The target is a Rap1a immunity protein domain-containing protein from Chlorobium. Its binding site is a largely hydrophobic helical surface, flanked by the N-terminus and a tryptophan-bearing loop.

Target sequence: MITGNDLVGVWREYKKFDTGQPAKDINAGDFRGYVAGVCDVCNRWLFTTPDGATQGQVCATVGKWLEEHPHRWTEPAMSLVIEALQDAFPFRREKKRRKRFLLFWVTRPDAP

Starting minibinder: MSPVEKFKELMKESREGNSLAAMIFVLGLLMAQKLREGSVTKDDLAYLERNFNKIKARKGEFSPNNEKQFELLKKMLEELKAIA

Folding the sequences together gives this model.
Amino acid sequence: MITGNDLVGVWREYKKFDTGQPAKDINAGDFRGYVAGVCDVCNRWLFTTPDGATQGQVCATVGKWLEEHPHRWTEPAMSLVIEALQDAFPFRREKKRRKRFLLFWVTRPDAP
Amino acid sequence: MSPVEKFKELMKESREGNSLAAMIFVLGLLMAQKLREGSVTKDDLAYLERNFNKIKARKGEFSPNNEKQFELLKKMLEELKAIA
């Protein structure tokens, strides 16, 4: 199972790529893809990214959170991504904001 | 072993760090949590099934490990439907 230690490694390459520095493109792509996969399942269920949030903004949020929590890098990578995004983008219904309460307090998404 | 326990073992052994692996692992853990709780709402079940179908649509990308993980997700979804 990949952990925060693995995720930080590929985050560092993504950070170089995102800031225009030479990067190992495969590793930068791995970071971006992993965060995107968590978002594909969890966005608008466990957390809510703002309208107009770019993939770069979401990835940077996760990366910064990882840098701030080195004591947690042995934990599973997917759990860290979820927590980072819940901290930054608490779950909200589209019509009104709700306080984040617990991981499983999910409200219905918008009407069609 | 239960499908949940088999899934967790496959997840622990995996070194995959791509978007498909992330989707599979997150969905499997969410399903496992609902099975451990012994209940699932119809709205949560619908959300879990919608994400299962997103993964299913990507079967062309599956590694052999993903095939095994996906079959376990299918069994876990069937168990969730039985308790819904």

Helix 2 of the 84-residue binder lies across target Gly33, Gly37, Val41 and Met78. Helix 3 meets target Trp45, while helix 1 and the following loop hold target Met1. Structures and binding effects here are computed, not measured. Each mutant is compared with the parent sequence, the best design up to that point.

## Ser19→Thr

Binder Ser19, in helix 2, rests against target Gly33. Once Ser19→Thr is in the sequence, affinity is predicted to be about the same. Threonine keeps the contact and hydrogen-bonds to that glycine's backbone, apparently fitting without net benefit. Serine stays.

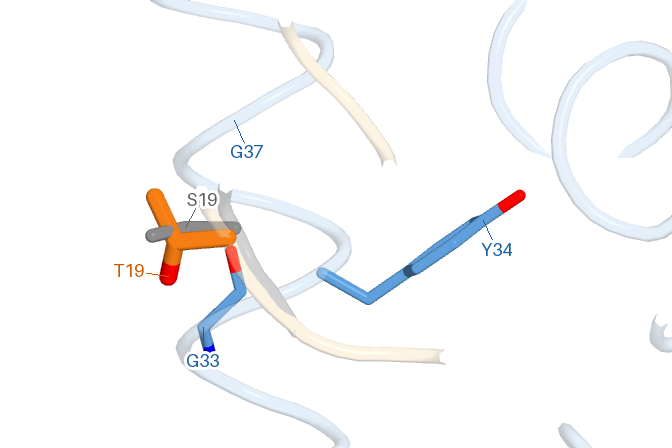
Ser19→Thr, with the old side chain gray, the new one orange, and target Gly33, Tyr34 and Gly37 blue. Here and below, any dashes link polar atoms that lie close in one sampled model; some don't hold up in repeat predictions, and the text doesn't count them.

## Val26→Ala

Binder Val26, in helix 2, touches target Val41, Cys42 and Met78. All told, the Val26→Ala mutant is predicted to bind more strongly, and it becomes the parent sequence. Alanine still meets target Val41 and Met78, although binder Phe25 and Leu29 ease away from the latter. The branched valine may have crowded this spot.

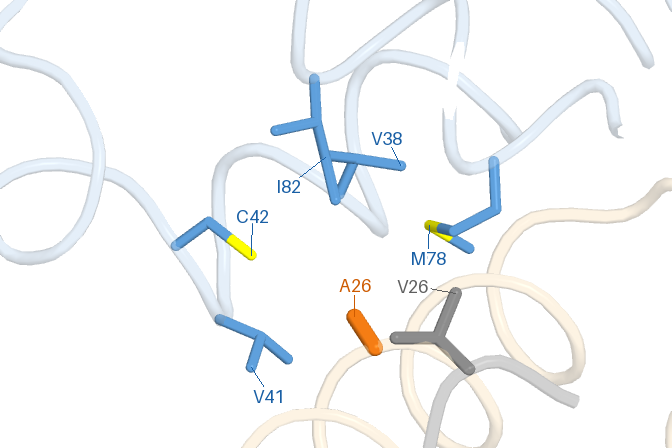
Val26→Ala beside target Val41, Cys42 and Met78.

## Asn18→Arg and Leu29→Phe

Binder loop residue Asn18 grazes target Asp30, Gly33 and Tyr34, and Leu29 in helix 2 brushes target Met78. Predicted binding, given both substitutions, drops sharply. No reliable pose emerges. Either larger side chain could obstruct docking.

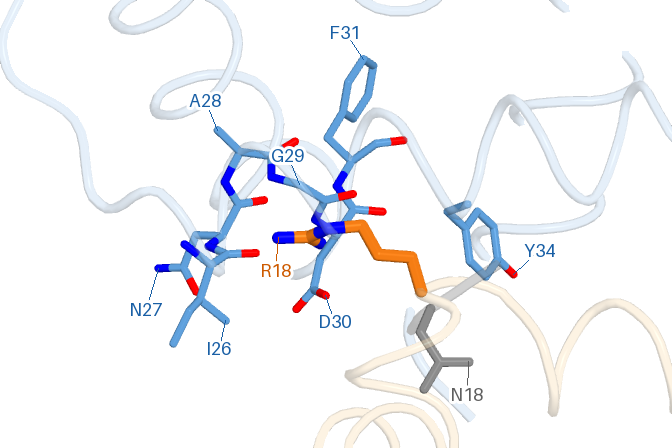
Asn18→Arg laid onto the parent's pose, near target Asp30, Phe31 and Tyr34.

## Ala22→Tyr

Binder Ala22, in helix 2, sits against target Tyr34 and Gly37. With tyrosine here, affinity is expected to be far lower. The binder cannot be placed with confidence, probably because its close approach to the target glycine leaves no room for a ring.

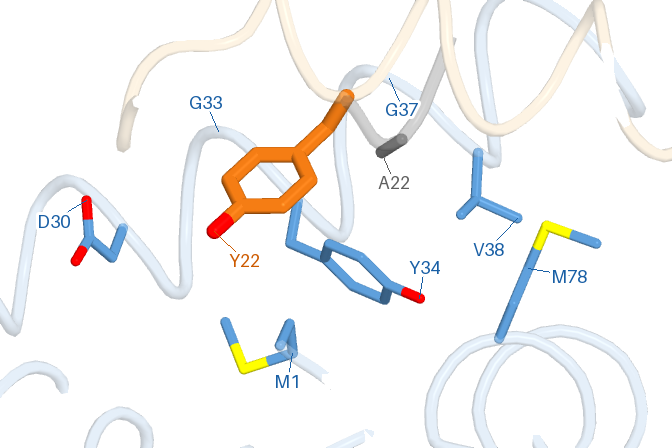
Ala22→Tyr among target Gly33, Tyr34, Gly37 and Val38.

## Ser14→Ile

Binder loop residue Ser14 shares a backbone hydrogen bond with target Met1. The Ser14→Ile mutant is predicted to bind far more weakly. Its pose is uncertain, but a branched hydrophobic residue may disfavor the loop shape behind that bond.

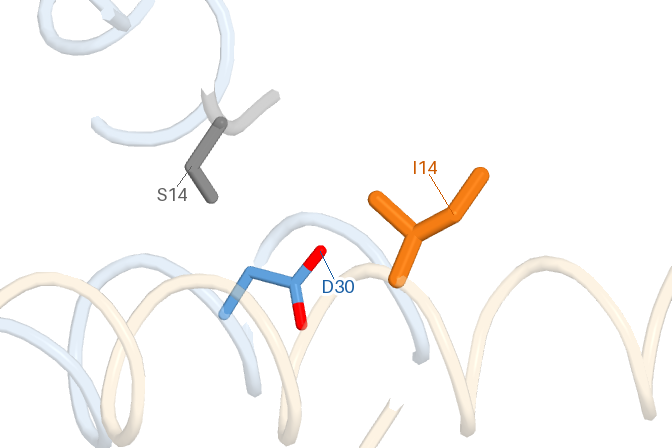
Ser14→Ile laid onto the parent's pose, near target Asp30.

## Lys8→Glu

Binder Lys8, in helix 1, has no lasting contact with the target. Modelled binding, given Lys8→Glu, rises, and the substitution is carried forward. Glutamate lies against Trp105 in the target's C-terminal stretch. That stretch is rich in lysine and arginine, so the charge reversal may also help.

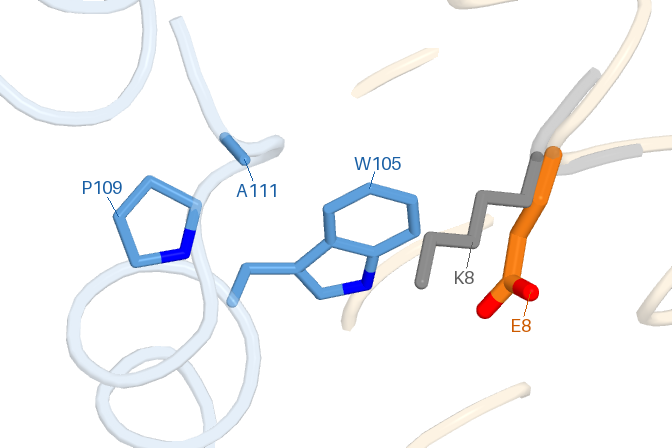
Lys8→Glu with target Trp105, Pro109 and Ala111.

## Lys12→Arg and Gly17→Arg

Binder Lys12, in helix 1, bonds backbone to backbone with target Met1, while loop residue Gly17 skims target Ile2, Asp30 and Tyr34. Once both arginines are in, predicted affinity is far lower. There is no dependable pose. A long, charged residue at position 17 may suit its partly hydrophobic surroundings poorly, though either substitution could be responsible.

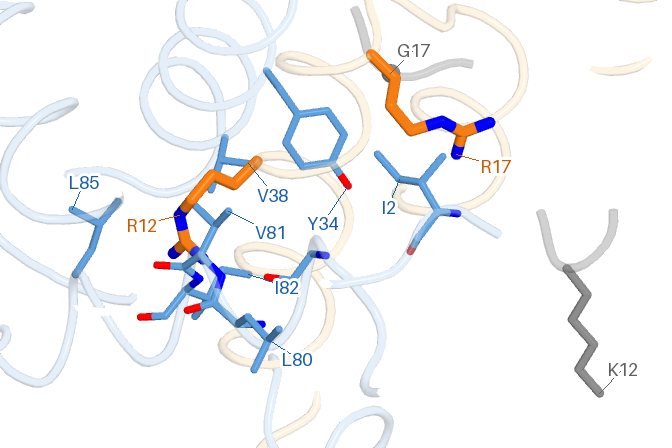
Gly17→Arg and Lys12→Arg laid onto the parent's pose, near target Ile2, Tyr34 and Met78.

## Lys12→Phe and Lys34→Trp

Binder Lys12 holds target Met1 through its backbone, while binder Lys34, in helix 2, has no regular target partner. Overall, this double mutant is predicted to bind more weakly. Phe12 keeps the bond and touches target Met1, Arg108 and Pro109, but Trp34 finds no partner. Binder Leu48 loses target Trp45, which may outweigh the added packing.

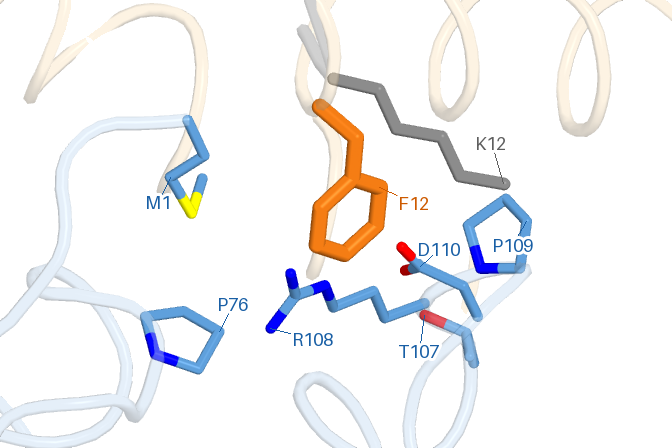
Lys12→Phe with target Met1, Arg108 and Pro109.

## Met11→Leu and Leu29→Val

In the parent sequence, Met11 in helix 1 lightly touches target Met1, and Leu29 leans on target Trp105. Computed binding, given both substitutions, falls steeply. Val29 meets target Met78, Leu11 makes no stable contact, and binder Lys12 loses its bond to target Met1. A looser hold on the target's N-terminus may be the cause.

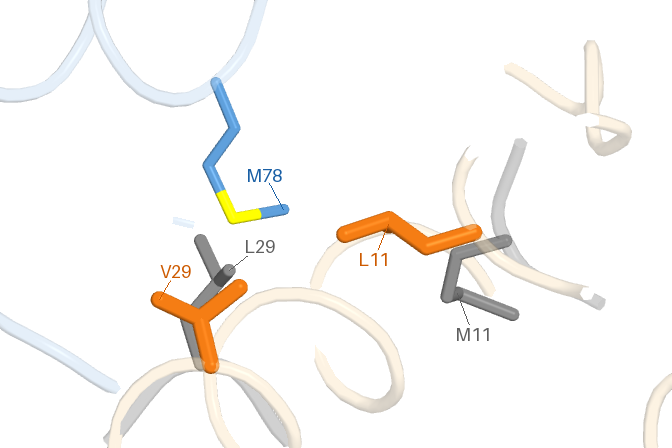
Leu29→Val and Met11→Leu with target Met78, the parent laid onto the new pose.

## Ser19→Gln

Binder Ser19 lies against target Gly33. With glutamine in its place, affinity is expected to be much lower. Gln19 touches target Gly33 and Ala36 and hydrogen-bonds to target Asp40. However, the backbone bonds to target Met1 shift from binder Lys12 and Ser14 to Arg15 and Glu16, and Arg15 loses its salt bridge with target Asp6. Unlike threonine, glutamine may be long enough to displace the adjoining loop.

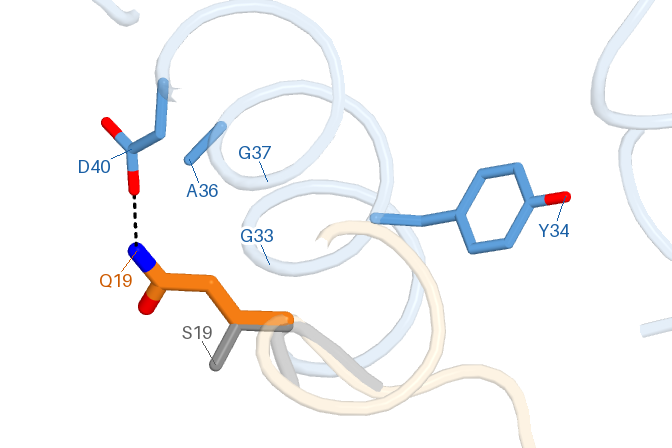
Ser19→Gln with target Gly33, Ala36 and Asp40, the parent laid onto the new pose.

## Met23→Gly

Binder Met23, in helix 2, spans target Gly37, Asp40 and Val41. All told, the Met23→Gly mutant is predicted to bind more weakly. Glycine only grazes target Gly37 and Val41, so the cost probably comes from lost packing and a less stable helix.

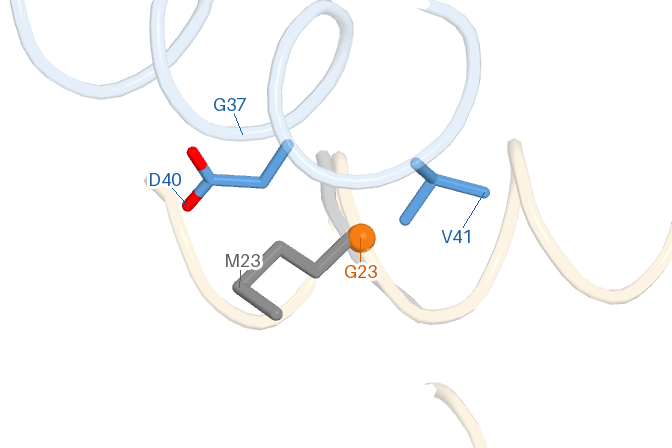
Met23→Gly opposite target Gly37, Asp40 and Val41.

## Glu37→Trp

Binder Glu37, in helix 2, makes no persistent target contact. Predicted binding, given Glu37→Trp, drops sharply. Tryptophan makes none either, so the contacts do not explain the loss.

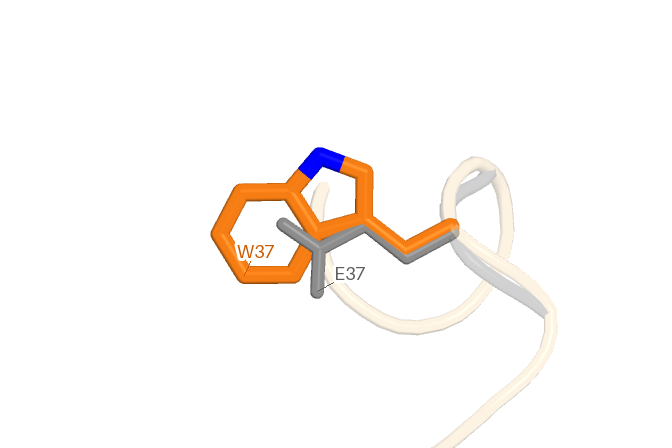
Glu37→Trp, the parent laid onto the new pose, with no target residue near enough to draw.

## Arg36→Ile

Binder Arg36, in helix 2, just reaches target Trp105. Once Arg36→Ile is in the sequence, computed affinity is far lower. Isoleucine has no steady partner. The bonds to target Met1 again move from binder Lys12 and Ser14 to Arg15 and Glu16, and the salt bridge to target Asp6 breaks. This shift may account for the loss, though its link to position 36 is unclear.

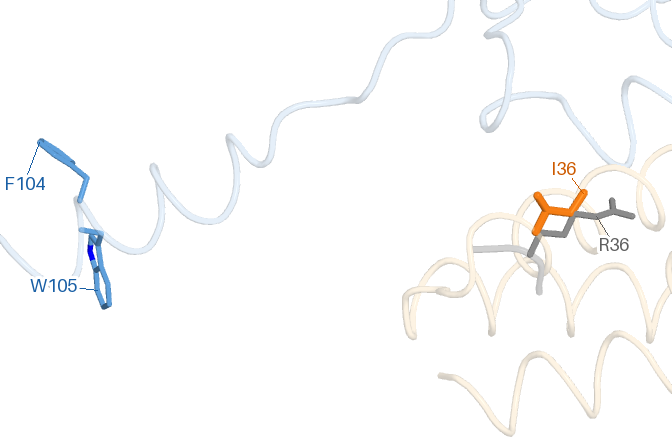
Arg36→Ile near target Phe104 and Trp105.

## Asp44→Tyr

Binder Asp44, in helix 3, touches target Trp45 and forms a salt bridge with target Arg97. The Asp44→Tyr mutant is predicted to bind much more weakly. Tyrosine keeps the tryptophan contact but not the bridge. Binder Tyr47 loses its bond to target Asn43 and Leu48 leaves target Trp45, although Leu29 gains target Met78. Lost charge and added bulk probably unsettle helix 3.

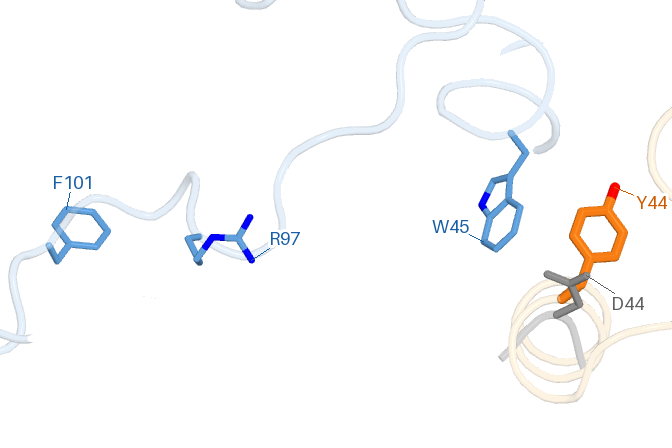
Asp44→Tyr with target Trp45, Arg97 and Phe101.

## Gly17→Ile and Phe25→Leu

Binder Gly17 only skims target Ile2, Asp30 and Tyr34, while Phe25 in helix 2 contacts target Met1 and Met78. Predicted binding, given both substitutions, rises, and both enter the parent sequence. Ile17 nestles among target Ile2, Val10, Asp30 and Tyr34, Leu25 keeps target Met78, and binder Lys54 gains a salt bridge with target Asp40. Filling the space beside the loop plausibly helps, but neither substitution is tested alone.

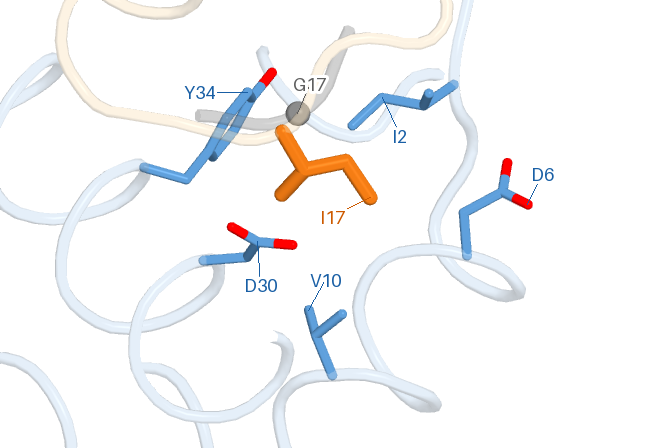
Gly17→Ile among target Ile2, Val10, Asp30 and Tyr34.

## Leu25→Val

Binder Leu25 rests on target Met78. With valine here, affinity is expected to be essentially unchanged. Valine keeps the contact, suggesting that either aliphatic side chain suffices. Leucine stays.

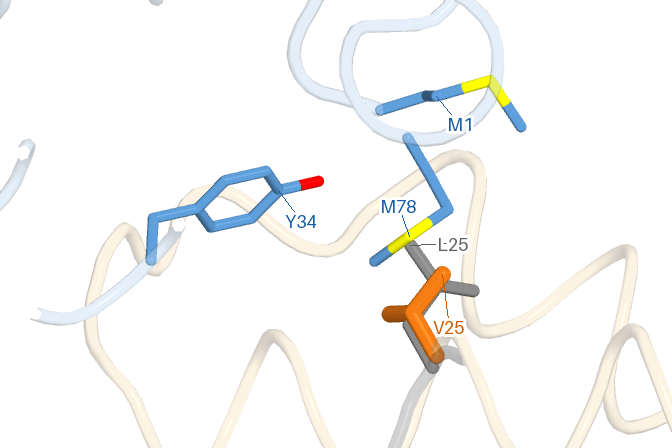
Leu25→Val with target Met1, Tyr34 and Met78.

## What the target wants

The best design carries Lys8→Glu, Gly17→Ile, Phe25→Leu and Val26→Ala. It has a confidently modelled interface and is predicted to bind far better than the start.

Final sequence: MSPVEKFEELMKESREINSLAAMILALGLLMAQKLREGSVTKDDLAYLERNFNKIKARKGEFSPNNEKQFELLKKMLEELKAIA

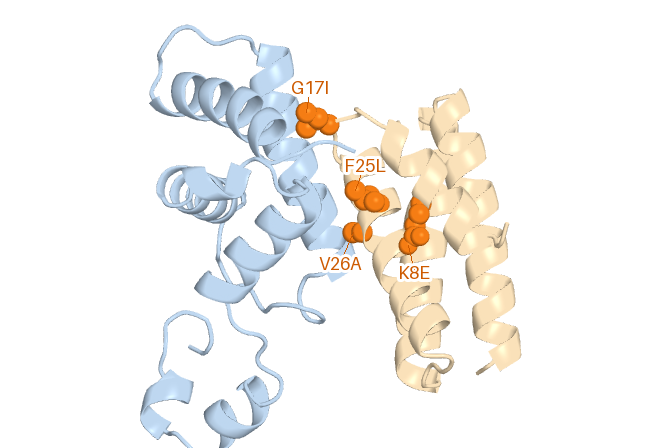
The final complex, with the target pale blue, the binder pale orange and the substituted side chains as orange spheres.

The predictions favor small residues where binder helix 2 presses against the target: serine or threonine at 19 and alanine at 22 and 26. Around them they favor hydrophobic side chains, with methionine at 23, leucine or valine at 25, and the retained leucines at 29 and 30. Binder Asp44, Tyr47 and Leu48 cover target Trp45, Asn51 meets target Val41, and Lys54 pairs with target Asp40.

Near the target's N-terminus, the models favor keeping Ser14 and the backbone bond from Lys12 to target Met1, along with isoleucine at binder position 17, at least together with Leu25. They also prefer glutamate to lysine at 8, although its contact with target Trp105 does not persist in the final complex.

They disfavor glutamine at binder position 19, tyrosine at 22 or 44, glycine at 23, and the hydrophobic replacements tried at 14, 36 and 37. New contacts do not ensure better predicted binding, particularly when established ones at target Met1 or Trp45 give way.